Interviewer: The target is LSm6, the U6 snRNA-associated Sm-like protein from Colletotrichum, and the binder is a nanobody, numbered sequentially along the chain shown.

Target sequence: MENGNISQGEGKDPSSFLSDIIGNPVTVKLNSGVVYKGELQSVDGYMNIALEKTEEYVNGVKRRAYGDAFVRGNNVMYISADS

Starting nanobody: QVQLVESGGGLVQAGGSLRLSCVVSGSPINVDYMGWYRQAPGKQRELVAAIFSNGIPLYVDSVKGRFTISKDNAKKTVYLQMNSLKPEDTADYFCNLNSRGRRPLSVWGQGTQVTVSS

This is the structural model for those sequences.
Amino acid sequence: MENGNISQGEGKDPSSFLSDIIGNPVTVKLNSGVVYKGELQSVDGYMNIALEKTEEYVNGVKRRAYGDAFVRGNNVMYISADS
Amino acid sequence: QVQLVESGGGLVQAGGSLRLSCVVSGSPINVDYMGWYRQAPGKQRELVAAIFSNGIPLYVDSVKGRFTISKDNAKKTVYLQMNSLKPEDTADYFCNLNSRGRRPLSVWGQGTQVTVSS
């Protein structure tokens, strides 16, 4: 088929959950209370998270900006997928 | 054979609460996460919440603060506690289980209907 939709190449992705949120803005709340906001690039089965265009917030105040950031899963309290 | 069975749906007034349950039968291997999705008439199925194998939850903004996902490994059950329900939460709710690997596996339940009246 022309247009050969690549999304059908490996048969069934599970739920497509990761595909639905990869590349999209997320908020990552850490157990420490620190918040990262960035674009989700990857997440593994241990909840290790790679973000792009990352901003760090403490008490609602932006502390610093990163380009790429890596967050260890054991530090994560939750993730929120922004709309 | 892995199967998911949802329960706990029903009719509830706005502002009310429901607790959905998803019971896993069989012996799934390499589960990365389980989640709840919903589909309203005329809309695409959307993620509501997920819980990863390490217990960390993920929520979409529209339900954050109102819904809580949790699991009980001994009962092989994932729950969705839905509080402060709104008419826009009306949908079929589906439980989903996902594993990663060379051949990813996604298993869906048949759904449980939640109707929130005003």
């Amino acid at each position: 088929m022309e247009n050969g939709n690549i999304s059908q190449g490996e048969g069934k992705d599970p739920s497509s959950f990761l595909s639905d949120i990869i590349g999209n803005p997320v908020t990552v709340k850490l157990n420490s209370g620190v918040v990262y906001k960035g674009e989700l690039q990857s997440v593994d089965g241990y909840m290790n998270i790679a973000l792009e265009k990352t901003e760090e917030y403490v008490n609602g105040v932006k502390r610093r900006a990163y380009g790429d950031a890596f967050v260890r899963g054991n530090n994560v309290m939750y993730i929120s997928a922004d709309s | 054979q892995v199967q998911l069975v949802e329960s706990g749906g029903g009719l509830v007034q706005a502002g009310g609460s429901l607790r959905l349950s998803c019971v896993v039968s069989g012996s799934p291997i390499n589960v990365d996460y389980m989640g709840w999705y919903r589909q309203a008439p005329g809309k695409q199925r959307e993620l509501v919440a997920a819980i990863f194998s390490n217990g960390i939850p993920l929520y979409v903004d529209s339900v954050k603060g109102r819904f809580t996902i949790s699991k009980d490994n001994a009962k092989k059950t994932v729950y969705l506690q839905m509080n402060s329900l709104k008419p826009e939460d009306t949908a079929d709710y589906f439980c989903n289980l996902n594993s990663r690997g060379r051949r990813p596996l996604s298993v869906w339940g048949q759904g449980t209907q939640v109707t929130v009246s005003s």

Every structure and every effect on binding discussed here is a model's computation, not a laboratory measurement.

Interviewer: The first variant is I56P/Y59V, with both mutations in CDR2. Does it disrupt the binder's association with the target?

Designer: Yes, association is predicted to be disrupted, so the starting design stays the running best. There, I56 packs against the target's M47 and V76, while Y59 pairs backbone to backbone with I79 and A81. With P56 and V59, the model settles on no reliable placement, so there are no new contacts to read. One possible reason is stiffness: P56 would sit directly before P57, in a stretch that pairs with the target through its backbone. The two mutations can't be judged separately.

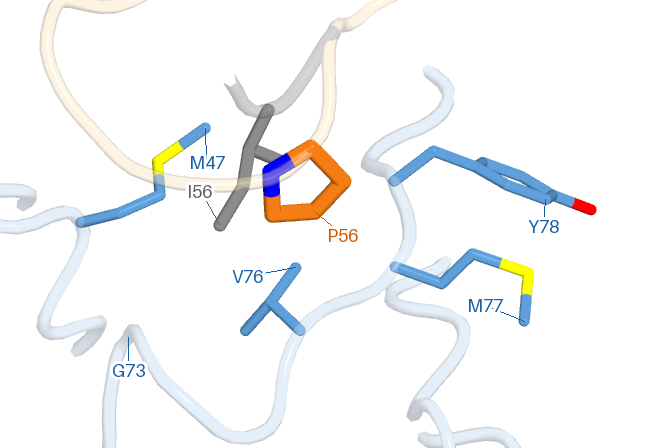
Close-up of I56P, laid onto the earlier design's pose, with the old side chain in gray, the new one in orange and target residues M47, G73, V76, M77 and Y78 in blue. Dashes in these pictures mark polar contacts in a single prediction; the text counts only contacts that most of the models share.

Interviewer: Next is Y33K/N54H, one mutation in CDR1 and one in CDR2. Does this variant represent an improvement in binding?

Designer: No, a regression is predicted, and the running best is unchanged. Y33 lays its aromatic ring against F17 on the target's helix; N54 only grazes M47 and G73. The model gives no dependable pose for the variant. Lysine brings a positive charge and no ring to a spot beside F17, which may be part of the problem, but H54 changes at the same time and its share is unknown.

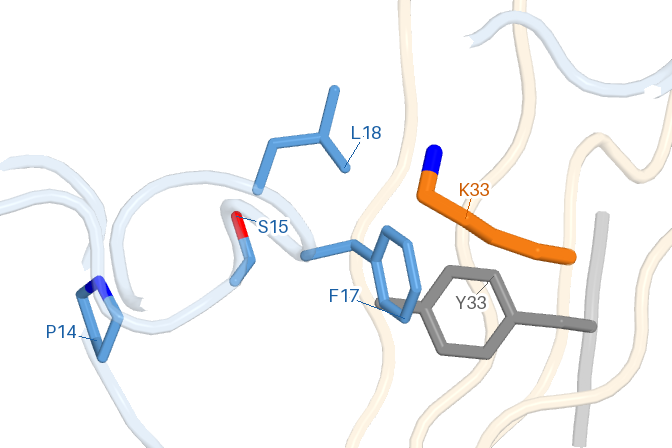
Close-up of Y33K, with target residues P14, S15, F17 and L18.

Interviewer: Now P57V/N96D, in CDR2 and CDR3. Could you give me your best estimate of whether it strengthens, weakens or preserves binding?

Designer: It weakens binding, by this computed estimate, so neither mutation is kept. P57 packs on the target's Y78 and shares a backbone-backbone hydrogen bond with I79. N96 has no lasting target contact. Once again the variant's pose is too uncertain to interpret. Valine is still a hydrophobic side chain, so the contacts alone don't explain the loss, nor do they say which mutation matters more.

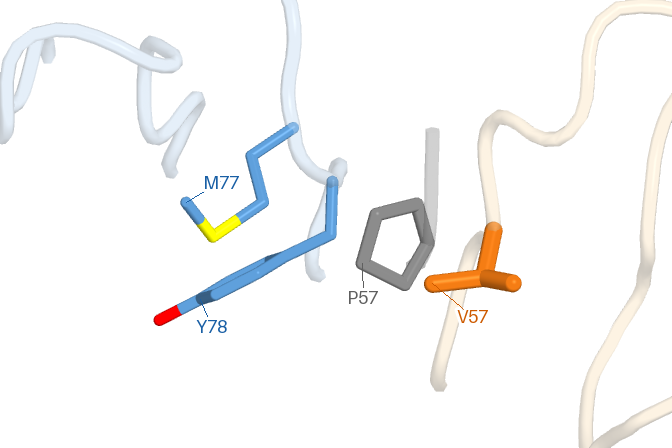
Close-up of P57V, with target residues M77 and Y78.

Interviewer: The next variant, I56V/P57M, changes two neighbours in CDR2. Is it an upgrade over the running best for binding?

Designer: Yes, it's a large upgrade in the predictions, and both mutations are carried forward. V56 still packs on M47 and V76, as I56 did. M57 keeps the backbone hydrogen bond with I79, adds one with M77, and packs on both M77 and Y78. Methionine's longer hydrophobic side chain plausibly suits that surface better than proline. The whole binder also adopts a different pose, so the gain can't be assigned to either mutation.

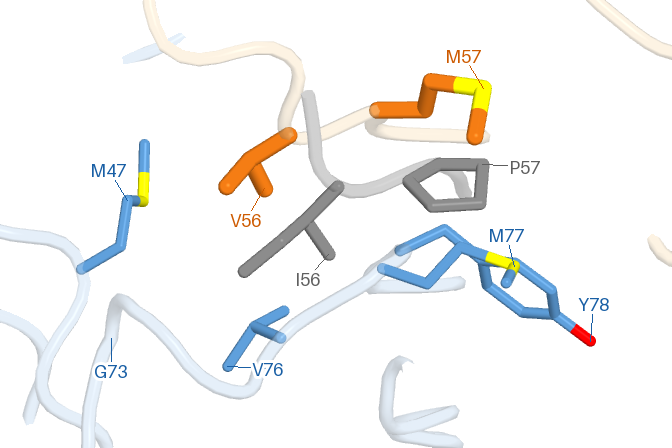
Close-up of I56V and P57M, with target residues M47, G73, V76, M77 and Y78.

Interviewer: On that new background comes F52M, in CDR2. Compare it with the running best: which binds the target more tightly?

Designer: The F52M variant, according to the model, by a clear margin. It becomes the running best. F52 packs on P14 and M47; M52 keeps only P14. Elsewhere, the binder's L47 loses its packing on P14, and D61 loses hydrogen bonds to S83. A shorter contact list would not suggest a gain, so the contacts leave this result unexplained. What can be said is that a flexible hydrophobic side chain is accepted here in place of an aromatic one.

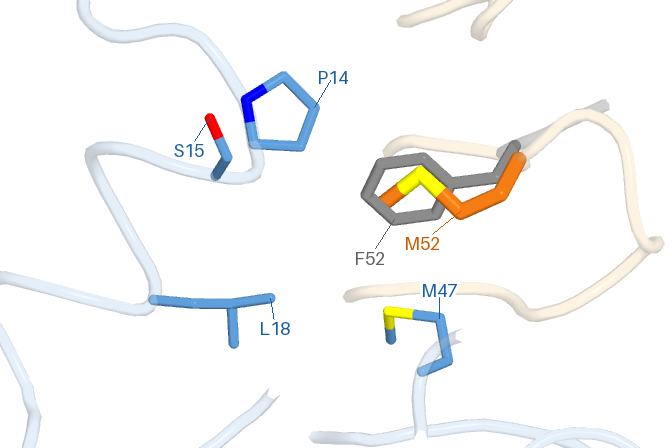
Close-up of F52M, with target residues P14, S15, L18 and M47.

Interviewer: Then L58I/Y59I, two adjacent CDR2 positions. Does it disrupt association with the target?

Designer: Yes, association is predicted to be severely disrupted, and the running best stands. L58 packs on P14, F17, L18 and I79, a hydrophobic patch on the target. Y59 packs on Y78 and S80 and pairs by backbone with I79 and A81. No trustworthy pose emerges for the double variant. Isoleucine at 59 removes an aromatic ring and a hydroxyl, which may hurt, but the change at 58 is tangled up with it.

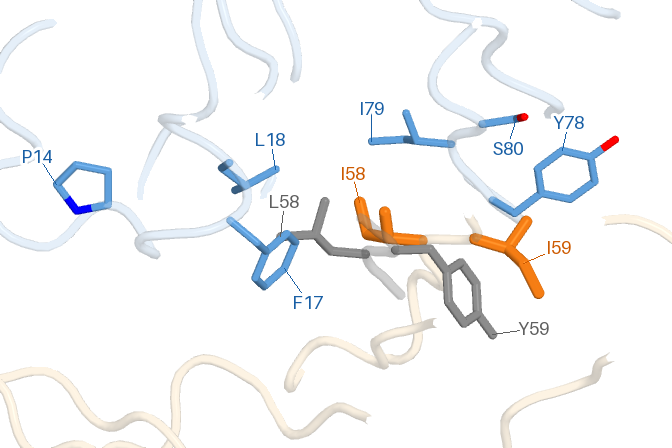
Close-up of L58I and Y59I, with target residues P14, F17, L18, Y78, I79 and S80.

Interviewer: M34T sits in CDR1. Does this variant represent an improvement in binding?

Designer: No; predicted binding is about the same, neither better nor worse, and M34 stays. Neither M34 nor T34 makes a lasting contact with the target. That probably explains why swapping a hydrophobic side chain for a smaller polar one changes so little.

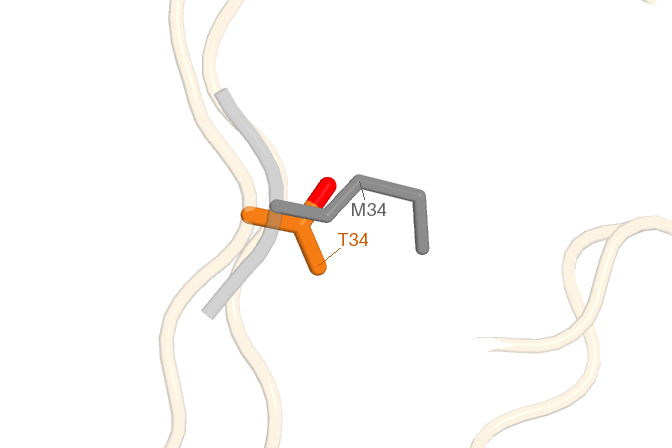
Close-up of M34T, with no target residue near enough to be drawn.

Interviewer: What about N54T/R102Y, in CDR2 and CDR3? Your best estimate: does it strengthen, weaken or preserve binding?

Designer: It roughly preserves binding, by this computed estimate, and the running best is not replaced. N54 brushes Y46 and M47 at the edge of the interface; T54 brushes the same two and G45. Position 102 has no steady target contact with either arginine or tyrosine. Both sites seem too peripheral for these changes to register.

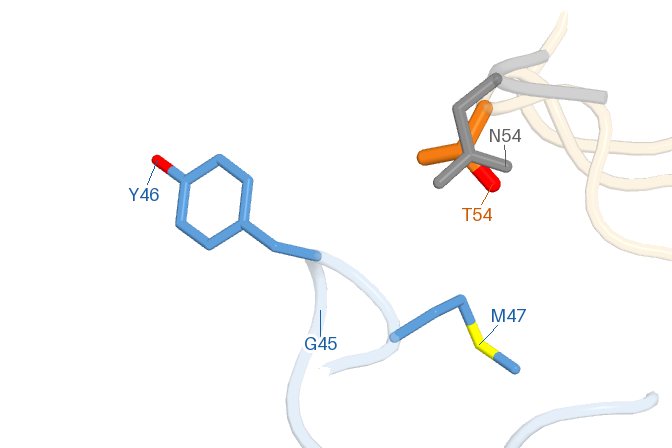
Close-up of N54T, with target residues G45, Y46 and M47.

Interviewer: S106N is in CDR3. Is it an upgrade over the running best?

Designer: No, it's predicted to be a sideways move, and S106 is retained. S106 makes no steady contact, whereas N106 forms a hydrogen bond to the target's E10. A new bond with no visible benefit is a useful reminder: polar groups give up contacts with water to bond to each other, which may cancel the gain.

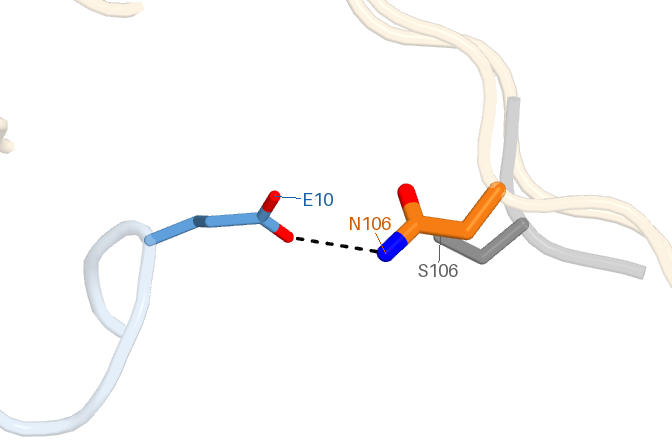
Close-up of S106N, with target residue E10.

Interviewer: Now G55K/Y59N, both in CDR2. Compare it with the running best: which binds more tightly?

Designer: The running best does, by a large predicted margin, so it remains in place. K55 merely skims M77, as G55 did. N59 keeps the backbone pairing with I79 and A81, and its backbone gains a hydrogen bond to S80, but Tyr's packing on Y78 and S80 is gone. The pose shifts too, and the binder's K64 loses its hydrogen bond to T27 and its salt bridge with D82. Losing the aromatic side chain at 59 is a likely contributor, though K55 came with it.

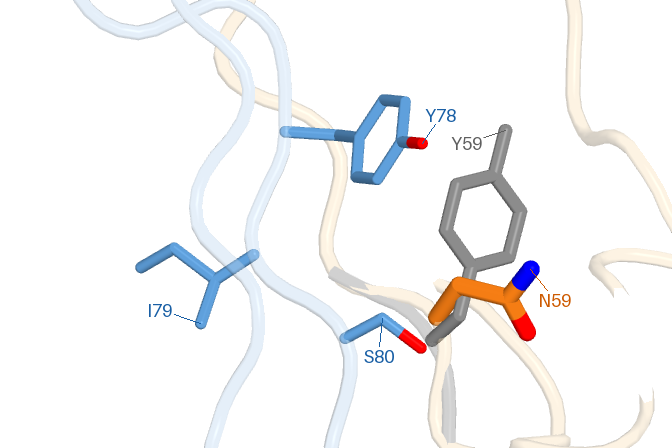
Close-up of Y59N, with target residues Y78, I79 and S80.

Interviewer: L58T changes position 58 alone. Does it disrupt association?

Designer: Yes, a severe disruption is predicted, and L58 stays. Leucine packs on P14, F17, L18 and I79; with threonine, the model finds no pose it can stand behind. Threonine is smaller and more polar, probably a poor match for that hydrophobic patch. Here no second mutation shares the blame.

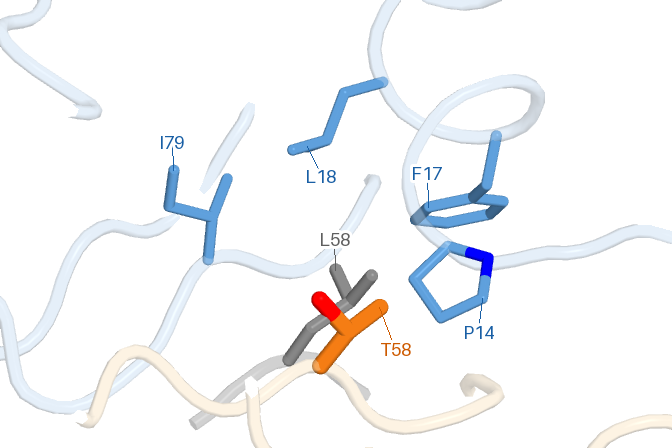
Close-up of L58T, with target residues P14, F17, L18 and I79.

Interviewer: V56I puts the starting residue back at position 56, leaving M57 and M52 in place. Does this variant represent an improvement?

Designer: No, a large regression is predicted, so V56 is kept. V56 packs on M47 and V76; I56 packs on both and on G73 as well. More contact goes with a worse prediction, so the list doesn't explain it. Isoleucine's extra bulk may fit poorly here. The result does isolate a preference for valine in the current background.

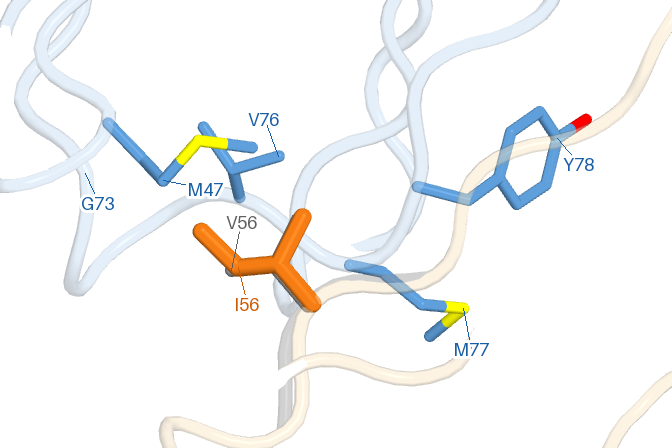
Close-up of V56I, with target residues M47, G73, V76, M77 and Y78.

Interviewer: N54T returns, this time with R103Y in CDR3. Does it strengthen, weaken or preserve binding, by your best estimate?

Designer: It about preserves binding, by the model's estimate, and neither mutation is adopted. N54 lightly touches Y46 and M47, and T54 lightly touches M47 only. Neither R103 nor Y103 holds a steady target contact. With so little at stake at either site, a flat result is unsurprising.

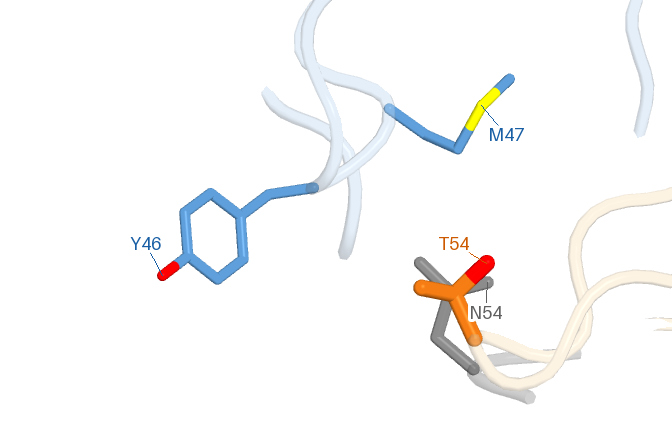
Close-up of N54T in the variant with R103Y, with target residues Y46 and M47.

Interviewer: L58A trims the leucine to a small hydrophobic residue. Is it an upgrade over the running best?

Designer: No, it's a steep downgrade in the predictions, and L58 remains. The leucine's packing on P14, F17, L18 and I79 has no readable replacement, because the variant's pose is unreliable. Alanine is hydrophobic but short, so the likely shortfall is size: it cannot fill the same space.

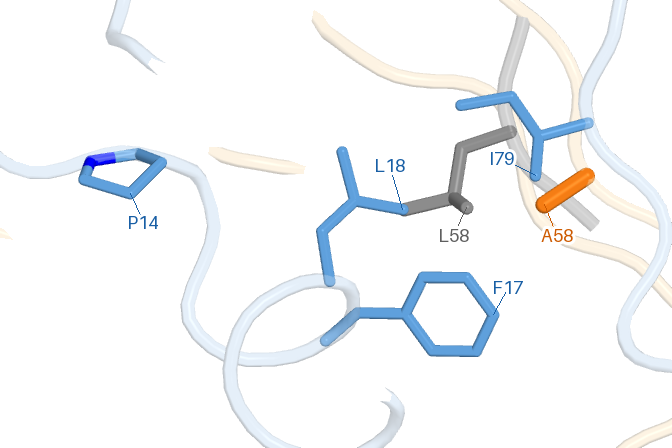
Close-up of L58A, with target residues P14, F17, L18 and I79.

Interviewer: N54G/L58S pairs two CDR2 mutations. Compare it with the running best: which binds the target more tightly?

Designer: The running best, by a wide predicted margin, and it carries on unchanged. N54 has only its slight touch on Y46 and M47 to lose, while L58 has its packing on P14, F17, L18 and I79. No dependable pose is found for the variant. Serine is small and polar, likely unsuited to that patch, although G54 prevents a clean attribution.

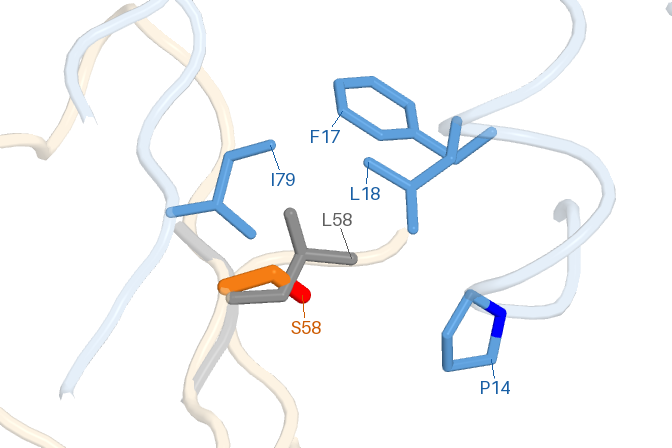
Close-up of L58S, laid onto the earlier design's pose, with target residues P14, F17, L18 and I79.

Interviewer: L58Y goes the other way, to a large aromatic residue. Does it disrupt association?

Designer: Yes, association is predicted to be badly disrupted, and L58 is retained. Y58 packs on F17, I21, I79 and A81, but the contacts with P14 and L18 disappear. The pose shifts: the binder's Y33 moves from D13 and P14 to S15 and F17, A50 picks up F17, and Y37 loses G11. Tyrosine is probably too bulky to take leucine's place without displacing its surroundings.

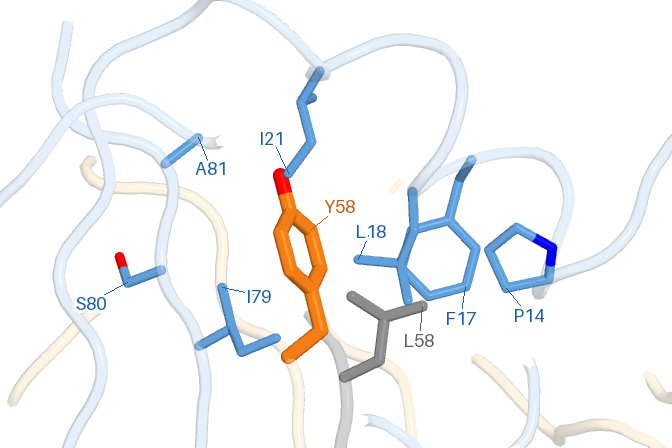
Close-up of L58Y, with target residues P14, F17, L18, I21, I79, S80 and A81.

Interviewer: And V56I/Y59W, both in CDR2. Does this variant represent an improvement in binding?

Designer: No, a large regression is predicted, and neither mutation is kept. V56 packs on M47 and V76; Y59 packs on Y78 and S80 and pairs by backbone with I79 and A81. The variant yields no reliable pose. V56I alone was already predicted to be much worse, so tryptophan's own effect can't be separated out.

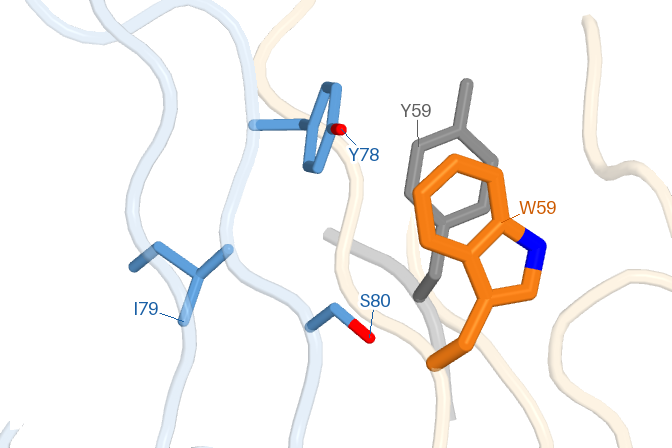
Close-up of Y59W, with target residues Y78, I79 and S80.

Interviewer: So which design is the overall best?

Designer: The one carrying I56V, P57M and F52M, predicted to bind far better than the start.

Final nanobody: QVQLVESGGGLVQAGGSLRLSCVVSGSPINVDYMGWYRQAPGKQRELVAAIMSNGVMLYVDSVKGRFTISKDNAKKTVYLQMNSLKPEDTADYFCNLNSRGRRPLSVWGQGTQVTVSS

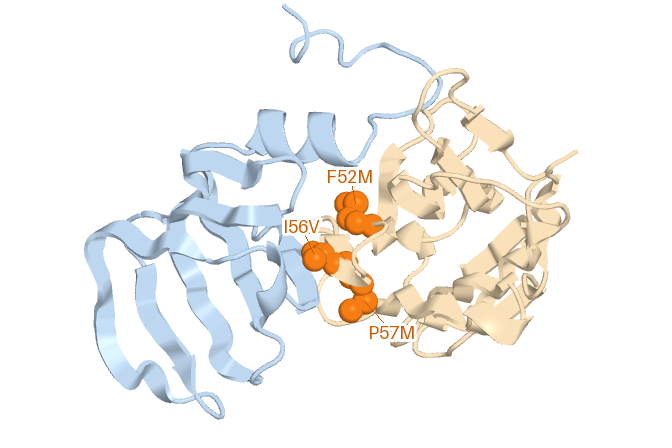
The whole final complex, with the target in pale blue, the binder in pale orange and the side chains that differ from the start as orange spheres.

Interviewer: What does this target want from a binder?

Designer: The predictions favor a hydrophobic CDR2 with closely matched sizes. Position 58 is the clearest case: leucine fits the patch of P14, F17, L18 and I79, and threonine, alanine and tyrosine each fail there on their own. Isoleucine and serine fail too, though in company. Avoid small, polar or bulky aromatic residues there.

At 56, the predictions favor valine against M47 and V76; isoleucine alone is costly in the final background. At 57, methionine reaches M77 and Y78, but it arrived with V56, so its own credit is uncertain. At 52, methionine beats phenylalanine against P14.

Keep tyrosine at 59, where it packs on Y78 and S80 beside the backbone pairing. Every replacement was predicted to be worse, but always alongside another mutation, so that advice is softer. The same caution applies to replacing Y33 with lysine.

Positions 34, 54, 102, 103 and 106 tolerate the modest changes tried, and offer little predicted gain. Finally, don't simply count contacts: N106 adds a hydrogen bond for no predicted benefit, and I56 touches more of the target yet ranks far lower.